This site posed a problem of mixed chemistry. Its loops offered tryptophan, histidines, small nonpolar side chains and exposed backbone, while its strands set valine and phenylalanine among charged arginine and glutamate. A binder had to cover the nonpolar surface without depriving polar groups of partners. The target was a cupin type-2 domain-containing protein from Rhodobacterales, possibly a single domain of it, and the binder was a 112-residue nanobody. All structures and binding outcomes described here came from computation, not measurement.

Target sequence: MSDYVPAEVTVFADDDRVRVTRFRFPPRGETGWHVHAHAYVVTPTVGGVLTMVDAEGNATEHTLTTGEAYYRPSGVAHNVVNLSDAVVEFVETEIK

Starting nanobody: EVQLVESGGGLVQAGGSLRLSCVASGITVSDSILAWYRQPPGNERDWVATINDDLTAYADSVKGRFTVSRDNAKNTLYLQMNSLEPEDTATYYCWDFYNQIWGQGTLVTVSS

Numbering ran sequentially along each chain, without an antibody scheme. Every edit was made in the binder, and the residues it contacted belong to the target. Each variant was built on and compared with the template, the best design up to that point.

## Variant 1

The edits were Thr50 to Asn and Asn52 to Leu in CDR2, and Trp95 to Asn in CDR3. Thr50 had rested on target His34, Asn52 had hydrogen-bonded to the Val35 backbone, and Trp95 had covered Thr31 and Gly32. The variant ranked far worse, and no reliable complex emerged. Leucine's inability to hydrogen-bond through its side chain and the loss of tryptophan's broad ring were both plausible causes.

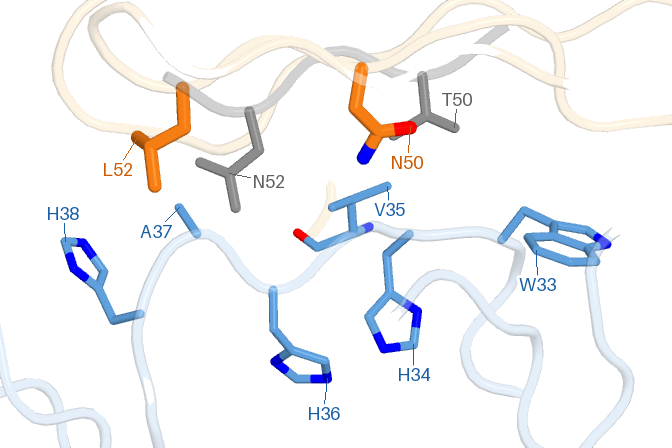
Asn52 to Leu and Thr50 to Asn beside target Trp33 through His38, with old side chains gray, new ones orange and target residues blue. Each close-up shows one of several predicted models, with close polar atoms joined by dashes; some don't hold up in repeat predictions, and the text doesn't count them.

## Variant 2

Two CDR2 edits, Asn52 to Gly and Leu55 to Asp, replaced the hydrogen-bond partner of target Val35 and a side chain lying against Val35 and Ala37. Predicted binding was greatly reduced, with the binder's placement uncertain. Glycine removed the amide, and aspartate brought charge to a nonpolar patch, either of which could have loosened CDR2.

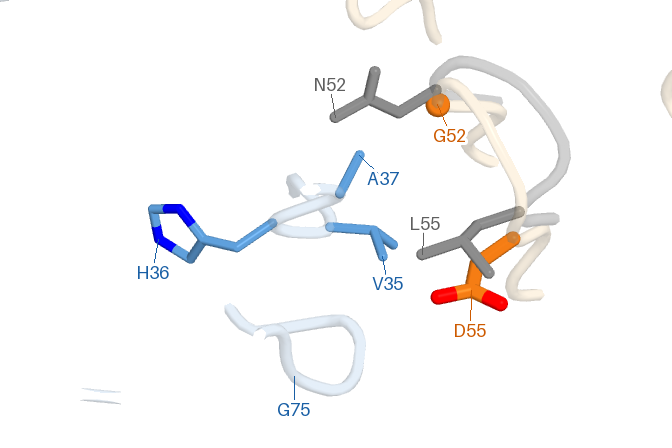
Leu55 to Asp and Asn52 to Gly near target Val35, His36 and Ala37.

## Variant 3

Leu55 to Ala shortened the side chain against target Val35 and Ala37, while Phe97 to Tyr added a hydroxyl to the CDR3 ring touching Phe23, Thr31 and His34. The calculation strongly disfavored the pair. Yet both positions kept their partners, Tyr97 hydrogen-bonded to His34, and binder Asn52 gained packing on Val35 and Ala37. The contacts did not explain the result.

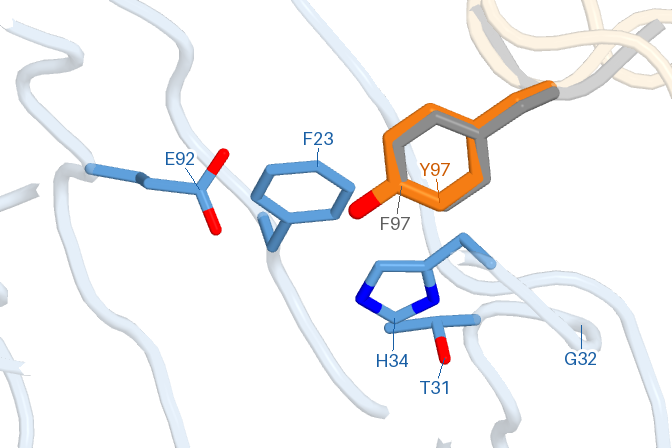
Phe97 to Tyr among target Phe23, Thr31 and His34.

## Variant 4

This variant combined Leu55 to Ile, Phe97 to Leu and Tyr98 to Phe. Leu55 had touched target Val35 and Ala37, and Phe97 had touched Phe23, Thr31 and His34. Tyr98 had packed against Val11 and Arg19 and hydrogen-bonded to Arg19 and Glu94. The variant ranked better and became the template.

Ile55 retained its partners, and Leu97 kept Phe23 and His34. Phe98 gave up the hydrogen bonds but added Thr21 to its packing. A better nonpolar fit may have outweighed the lost polar contacts, although no edit could be credited individually.

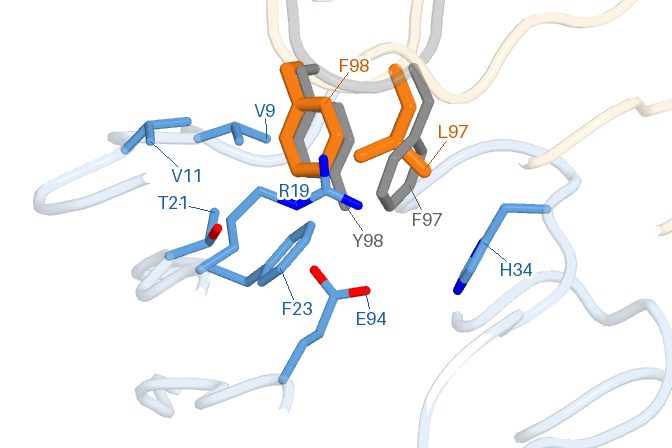
Tyr98 to Phe and Phe97 to Leu with target Val11, Arg19, Thr21, Phe23, His34 and Glu94.

## Variant 5

Asp31 to Phe altered a CDR1 residue whose backbone hydrogen-bonded to target Arg19. Asn52 to Phe replaced the amide that bonded to the Val35 backbone and, in this template, lay against Val35 and Ala37. Predicted binding fell sharply, and no dependable pose was found. A ring at 52 may have crowded the target loop while leaving its backbone unpaired.

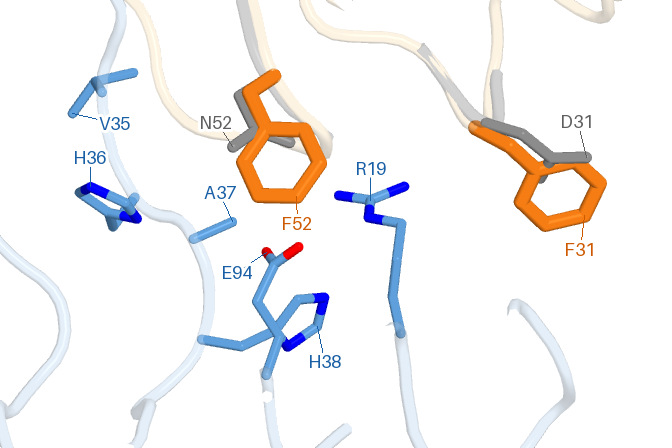
Asn52 to Phe and Asp31 to Phe, superposed on the template's pose, near target Arg19, Val35 and Ala37.

## Variant 6

The edits Thr50 to Phe and Leu97 to Gln both bordered target His34. Thr50 also hydrogen-bonded to the Trp33 backbone, and Leu97 also touched Phe23. This combination was heavily disfavored by the calculation, which could not place it with confidence. Phenylalanine was possibly too large for position 50, and glutamine too polar beside Phe23.

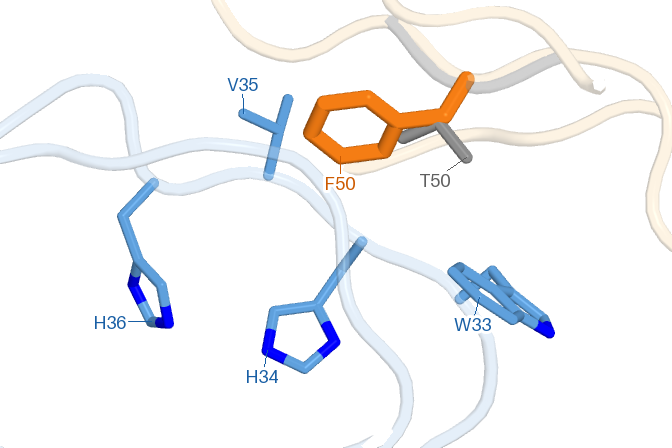
Thr50 to Phe, superposed on the template's pose, beside target Trp33, His34 and Val35.

## Variant 7

Trp95 to Ser and Leu97 to Val shrank the CDR3 side chains covering target Thr31 and Gly32, and Phe23 and His34, respectively. The variant ranked much worse.

Ser95 made no lasting contact, and Val97 moved onto Gly32 and Trp33. Binder Phe98 left Val11 and Arg19 for Phe23 and His34, binder Asp31 lost its bond to Arg19, and binder Asp60 met Glu56. The binder appeared to have slid, suggesting that bulk in CDR3 had held it in register.

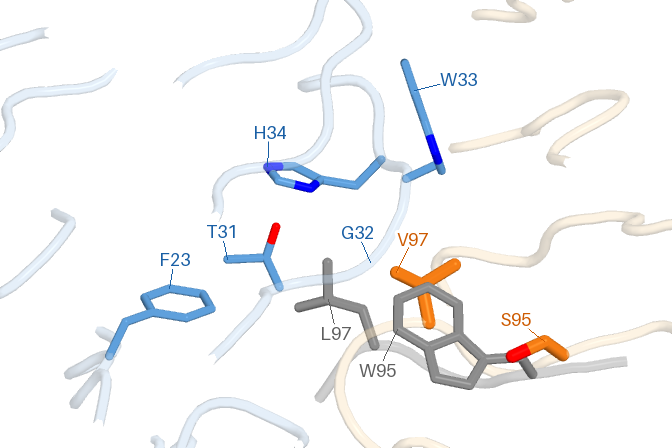
Leu97 to Val and Trp95 to Ser with target Phe23 and Thr31 through His34.

## Variant 8

Ala35 to Glu lengthened a CDR1 residue that only grazed target Trp33, and Leu97 to Phe restored the original ring against Phe23 and His34. Predicted binding was greatly reduced, and the complex was poorly defined. Since Phe97 had been accommodated in the starting design, a partly buried charge at 35 was the likelier cause.

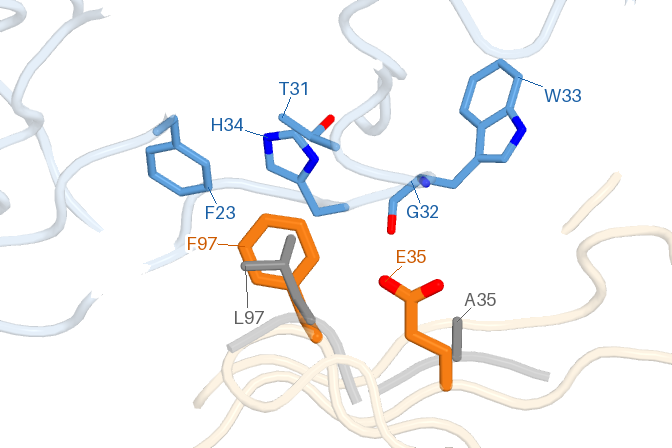
Leu97 to Phe and Ala35 to Glu near target Phe23, Trp33 and His34.

## Variant 9

Ile55, against target Val35 and Ala37, was changed to Trp. Gln100, which touched Pro6 and Val9 and hydrogen-bonded to the Thr31 backbone, was changed to Val. The result ranked far below the template and lacked a trustworthy pose. Valine could not reproduce glutamine's reach or polarity, and tryptophan may have overfilled the space at 55.

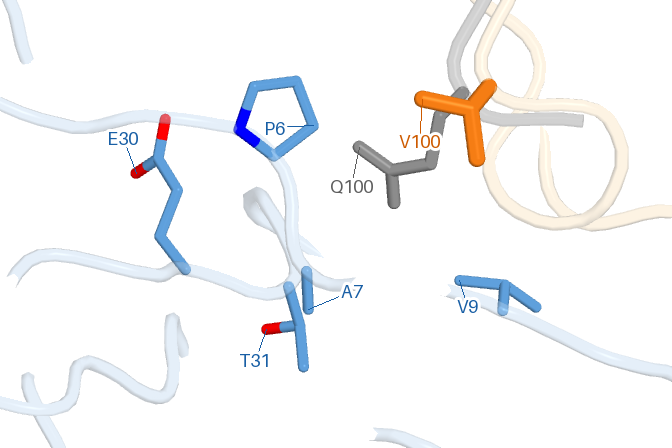
Gln100 to Val beside target Pro6, Val9 and Thr31.

## Variant 10

Leu97 to Tyr and Phe98 to Asn put polar groups on the side chains facing target Phe23 and His34, and Val11, Arg19 and Thr21, respectively. The calculation disfavored them by a wide margin.

Tyr97 extended its packing to Thr31 and His36 and hydrogen-bonded to His34 and Glu92. Asn98 bonded to Glu94 but packed only on Arg19. Elsewhere, binder Thr50 lost its bond to Trp33, and Gln100 left Pro6. The new hydrogen bonds, which compete with water, apparently did not compensate for uncovering Val11 and Thr21.

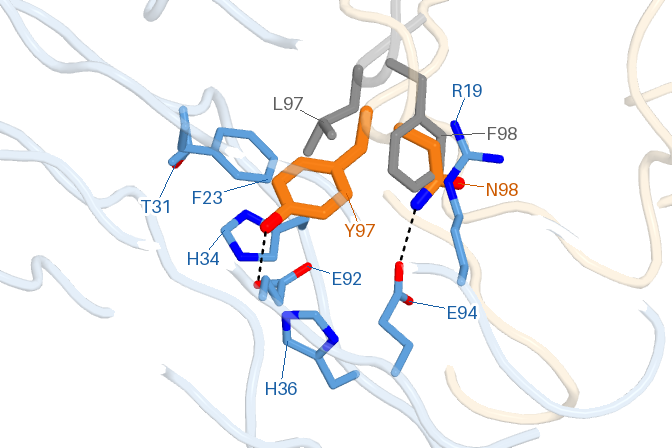
Leu97 to Tyr and Phe98 to Asn with target Arg19, Phe23, His34, Glu92 and Glu94.

## Variant 11

Ile33 to Leu reshaped a CDR1 contact with target His34, and Trp95 to Arg replaced the ring over Thr31 and Gly32. Predicted binding dropped steeply, with no convincing complex. The less conservative edit was the likelier cause, as a flexible, charged arginine would poorly imitate a flat ring lying on backbone.

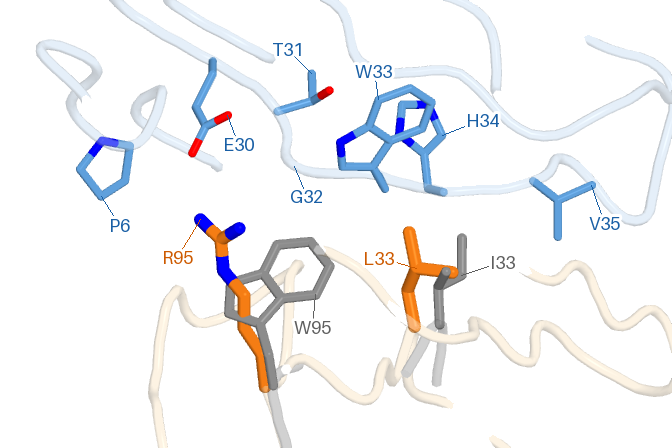
Trp95 to Arg and Ile33 to Leu near target Thr31, Gly32 and His34.

## Variant 12

Asn52 to Leu removed the amide bonded to the target Val35 backbone and packed against Val35 and Ala37. It was paired with Tyr58 to Asp, at a CDR2 position without persistent target contact. The variant ranked far worse, its binding mode unresolved. This again suggested a need for polarity at 52, although Asp58 could have disturbed the binder itself.

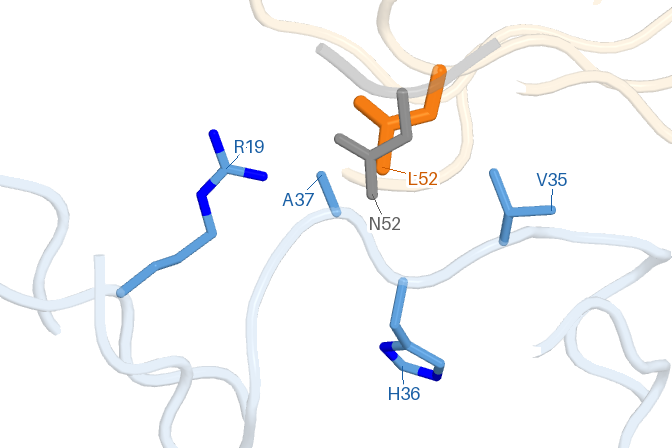
Asn52 to Leu beside target Val35, His36 and Ala37.

## Variant 13

The edits were Asp31 to Glu, Leu97 to Trp and Phe98 to Tyr. The Asp31 backbone had bonded to target Arg19, Leu97 had met Phe23 and His34, and Phe98 had covered Val11, Arg19 and Thr21. The calculation strongly disfavored the set and gave no reliable pose. Glu31 was conservative and Tyr98 had been present at the start, so crowding by Trp97 seemed the most probable reason.

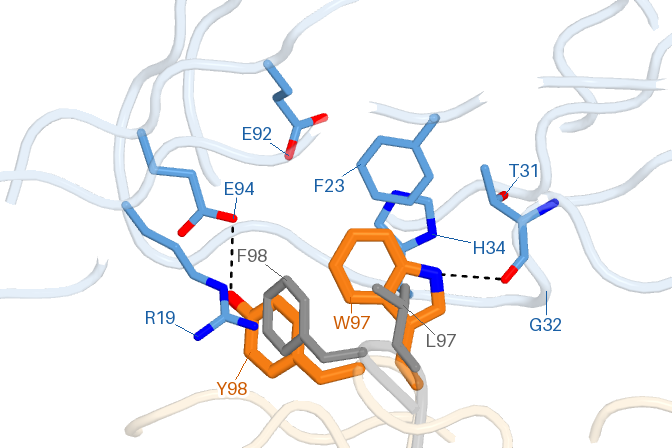
Leu97 to Trp and Phe98 to Tyr with target Arg19, Phe23, His34 and Glu94.

## Variant 14

Tyr58 to Phe took the hydroxyl from a residue with no regular target partner, and Phe98 to Trp enlarged the ring on target Val11, Arg19 and Thr21. Predicted binding was reduced. Phe58 just brushed target Ala55, and Trp98 added Val9 to its contacts, but binder Asp31 lost its backbone bond to Arg19. The larger ring may have displaced that interaction.

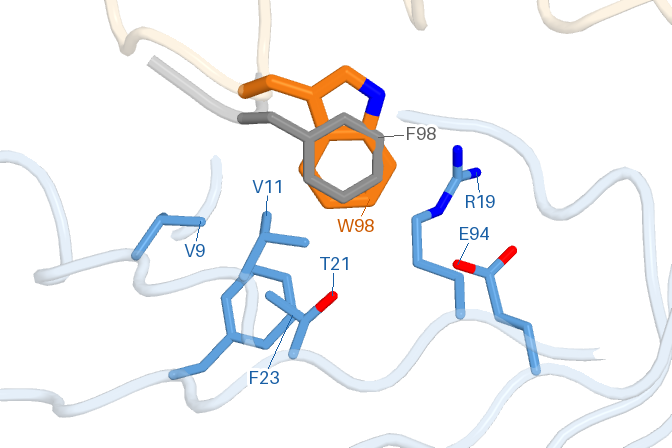
Phe98 to Trp against target Val9, Val11, Arg19 and Thr21.

## Variant 15

Asn52 to Asp and Asp53 to Val moved a negative charge one position along CDR2. Asn52 had bonded to the target Val35 backbone and touched Val35 and Ala37, whereas Asp53 had only skimmed Ala37 and His38. The calculation favored this variant, and both edits were carried forward.

Asp52 hydrogen-bonded to the Ala37 backbone and packed along Val35, His36 and Ala37, while Val53 settled on Ala37. Binder Ile33 gained His36 and Leu97 gained Thr31, though Thr50 lost its bond to Trp33. A carboxylate suits a backbone NH, and valine suits alanine's methyl group. Together they may have offset repulsion between Asp52 and nearby target Glu94.

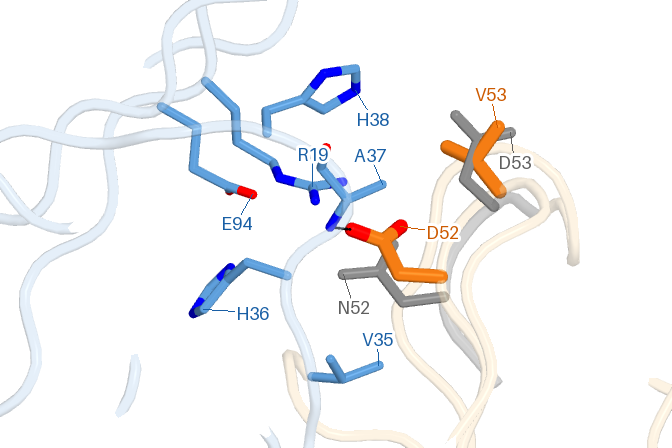
Asn52 to Asp and Asp53 to Val near target Val35, His36, Ala37 and Glu94.

## Variant 16

Thr50 to Ala trimmed a side chain now touching target His34 and Val35, and Phe98 to His changed the ring on Val11, Arg19 and Thr21. Predicted binding was improved, making this the template.

Ala50 kept only His34, which binder Ile33 no longer touched. His98 preserved the packing of phenylalanine and added a hydrogen bond to Arg19. A compact polar ring plausibly suited this mixed surface, although its effect was not separated from that of Ala50.

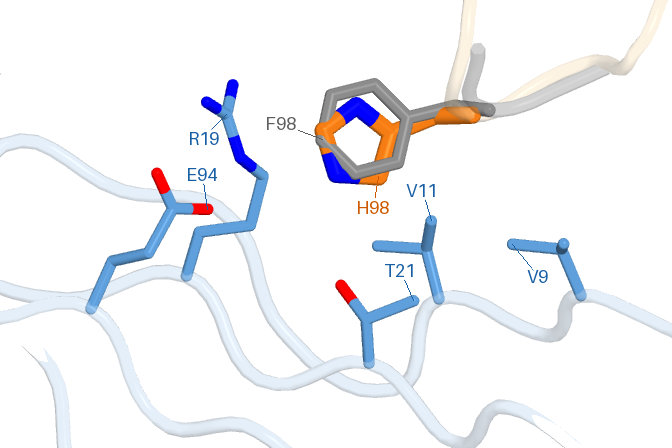
Phe98 to His with target Val11, Arg19 and Thr21.

## Variant 17

Asp52 to Asn, Ile55 to Leu and Leu97 to Phe reinstated starting residues. Asp52 had lain along target Val35 to Ala37, bonded to the Ala37 backbone. Ile55 had touched Val35 and Ala37, and Leu97 had touched Phe23, Thr31 and His34. The variant ranked far worse.

Leu55 and Phe97 kept the same partners, but Asn52 bonded to Val35 again and lost His36. Binder Ile33 returned from His36 to His34, and Ala50 lost His34. The fit along this target loop may have depended on Asp52, though the contacts hardly explained so large a drop.

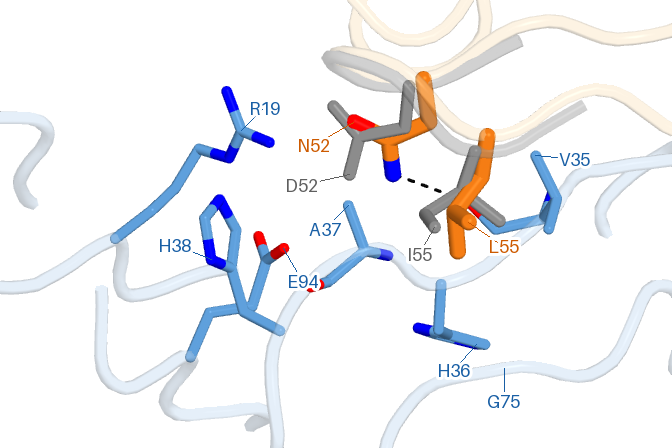
Asp52 to Asn and Ile55 to Leu beside target Val35, His36 and Ala37.

## Variant 18

The edits were Ala50 to Gly, Asp52 to Lys and Leu97 to Ala. Ala50 had touched target His34, Asp52 had gripped Val35 to Ala37 close to Glu94, and Leu97 had covered Phe23, Thr31 and His34. Predicted binding was greatly reduced, and no credible pose remained. Lysine might have complemented Glu94, but its side chain could not accept the backbone hydrogen bond, and the other edits stripped packing from His34.

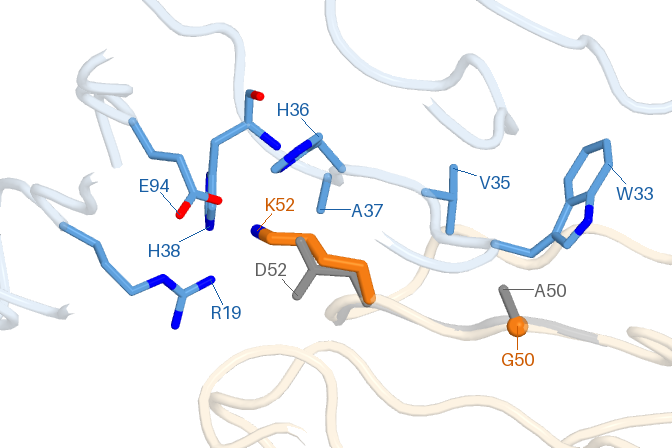
Asp52 to Lys and Ala50 to Gly, superposed on the template's pose, near target Trp33, Val35, Ala37 and Glu94.

## Final design and site preferences

Variant 16 was the best design overall, carrying Ala50, Asp52, Val53, Ile55, Leu97 and His98. It ranked far better than the starting nanobody, with a confidently predicted interface.

Final sequence: EVQLVESGGGLVQAGGSLRLSCVASGITVSDSILAWYRQPPGNERDWVAAIDVDITAYADSVKGRFTVSRDNAKNTLYLQMNSLEPEDTATYYCWDLHNQIWGQGTLVTVSS

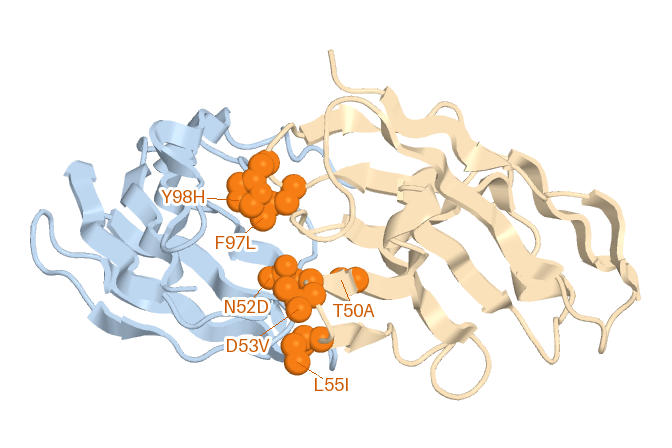
The whole final complex, with the target pale blue, the binder pale orange and side chains differing from the start as orange spheres.

Several unchanged binder residues supported the modelled interface. Framework Tyr37 and Trp47 packed on target Trp33, with Tyr37 also bonding to its backbone, and Glu44 bonded to the backbone of Met1 and Ser2. In CDR1, Asp31 and Ile33 met Arg19.

Because edits always came in groups, the preferences at single positions remained inferences. In CDR2, the predictions favored a small residue at 50 against target His34, a short hydrogen-bonding side chain at 52, preferably aspartate, and branched nonpolar residues at 53 and 55 over Val35 and Ala37. In CDR3, they favored tryptophan at 95 over Thr31 and Gly32, leucine at 97 against Phe23 and His34, a compact ring such as histidine at 98 on Val11, Arg19 and Thr21, and glutamine at 100 bonded to the Thr31 backbone.

They disfavored variants that replaced Trp95, put glycine, lysine or a nonpolar residue at 52, introduced charge at 35 or 55, placed a large ring at 50 or 55, or departed from leucine at 97 once it was present. Added hydrogen bonds were no guarantee of better predicted binding, and the favored designs paired the target's backbone while keeping its nonpolar patches covered.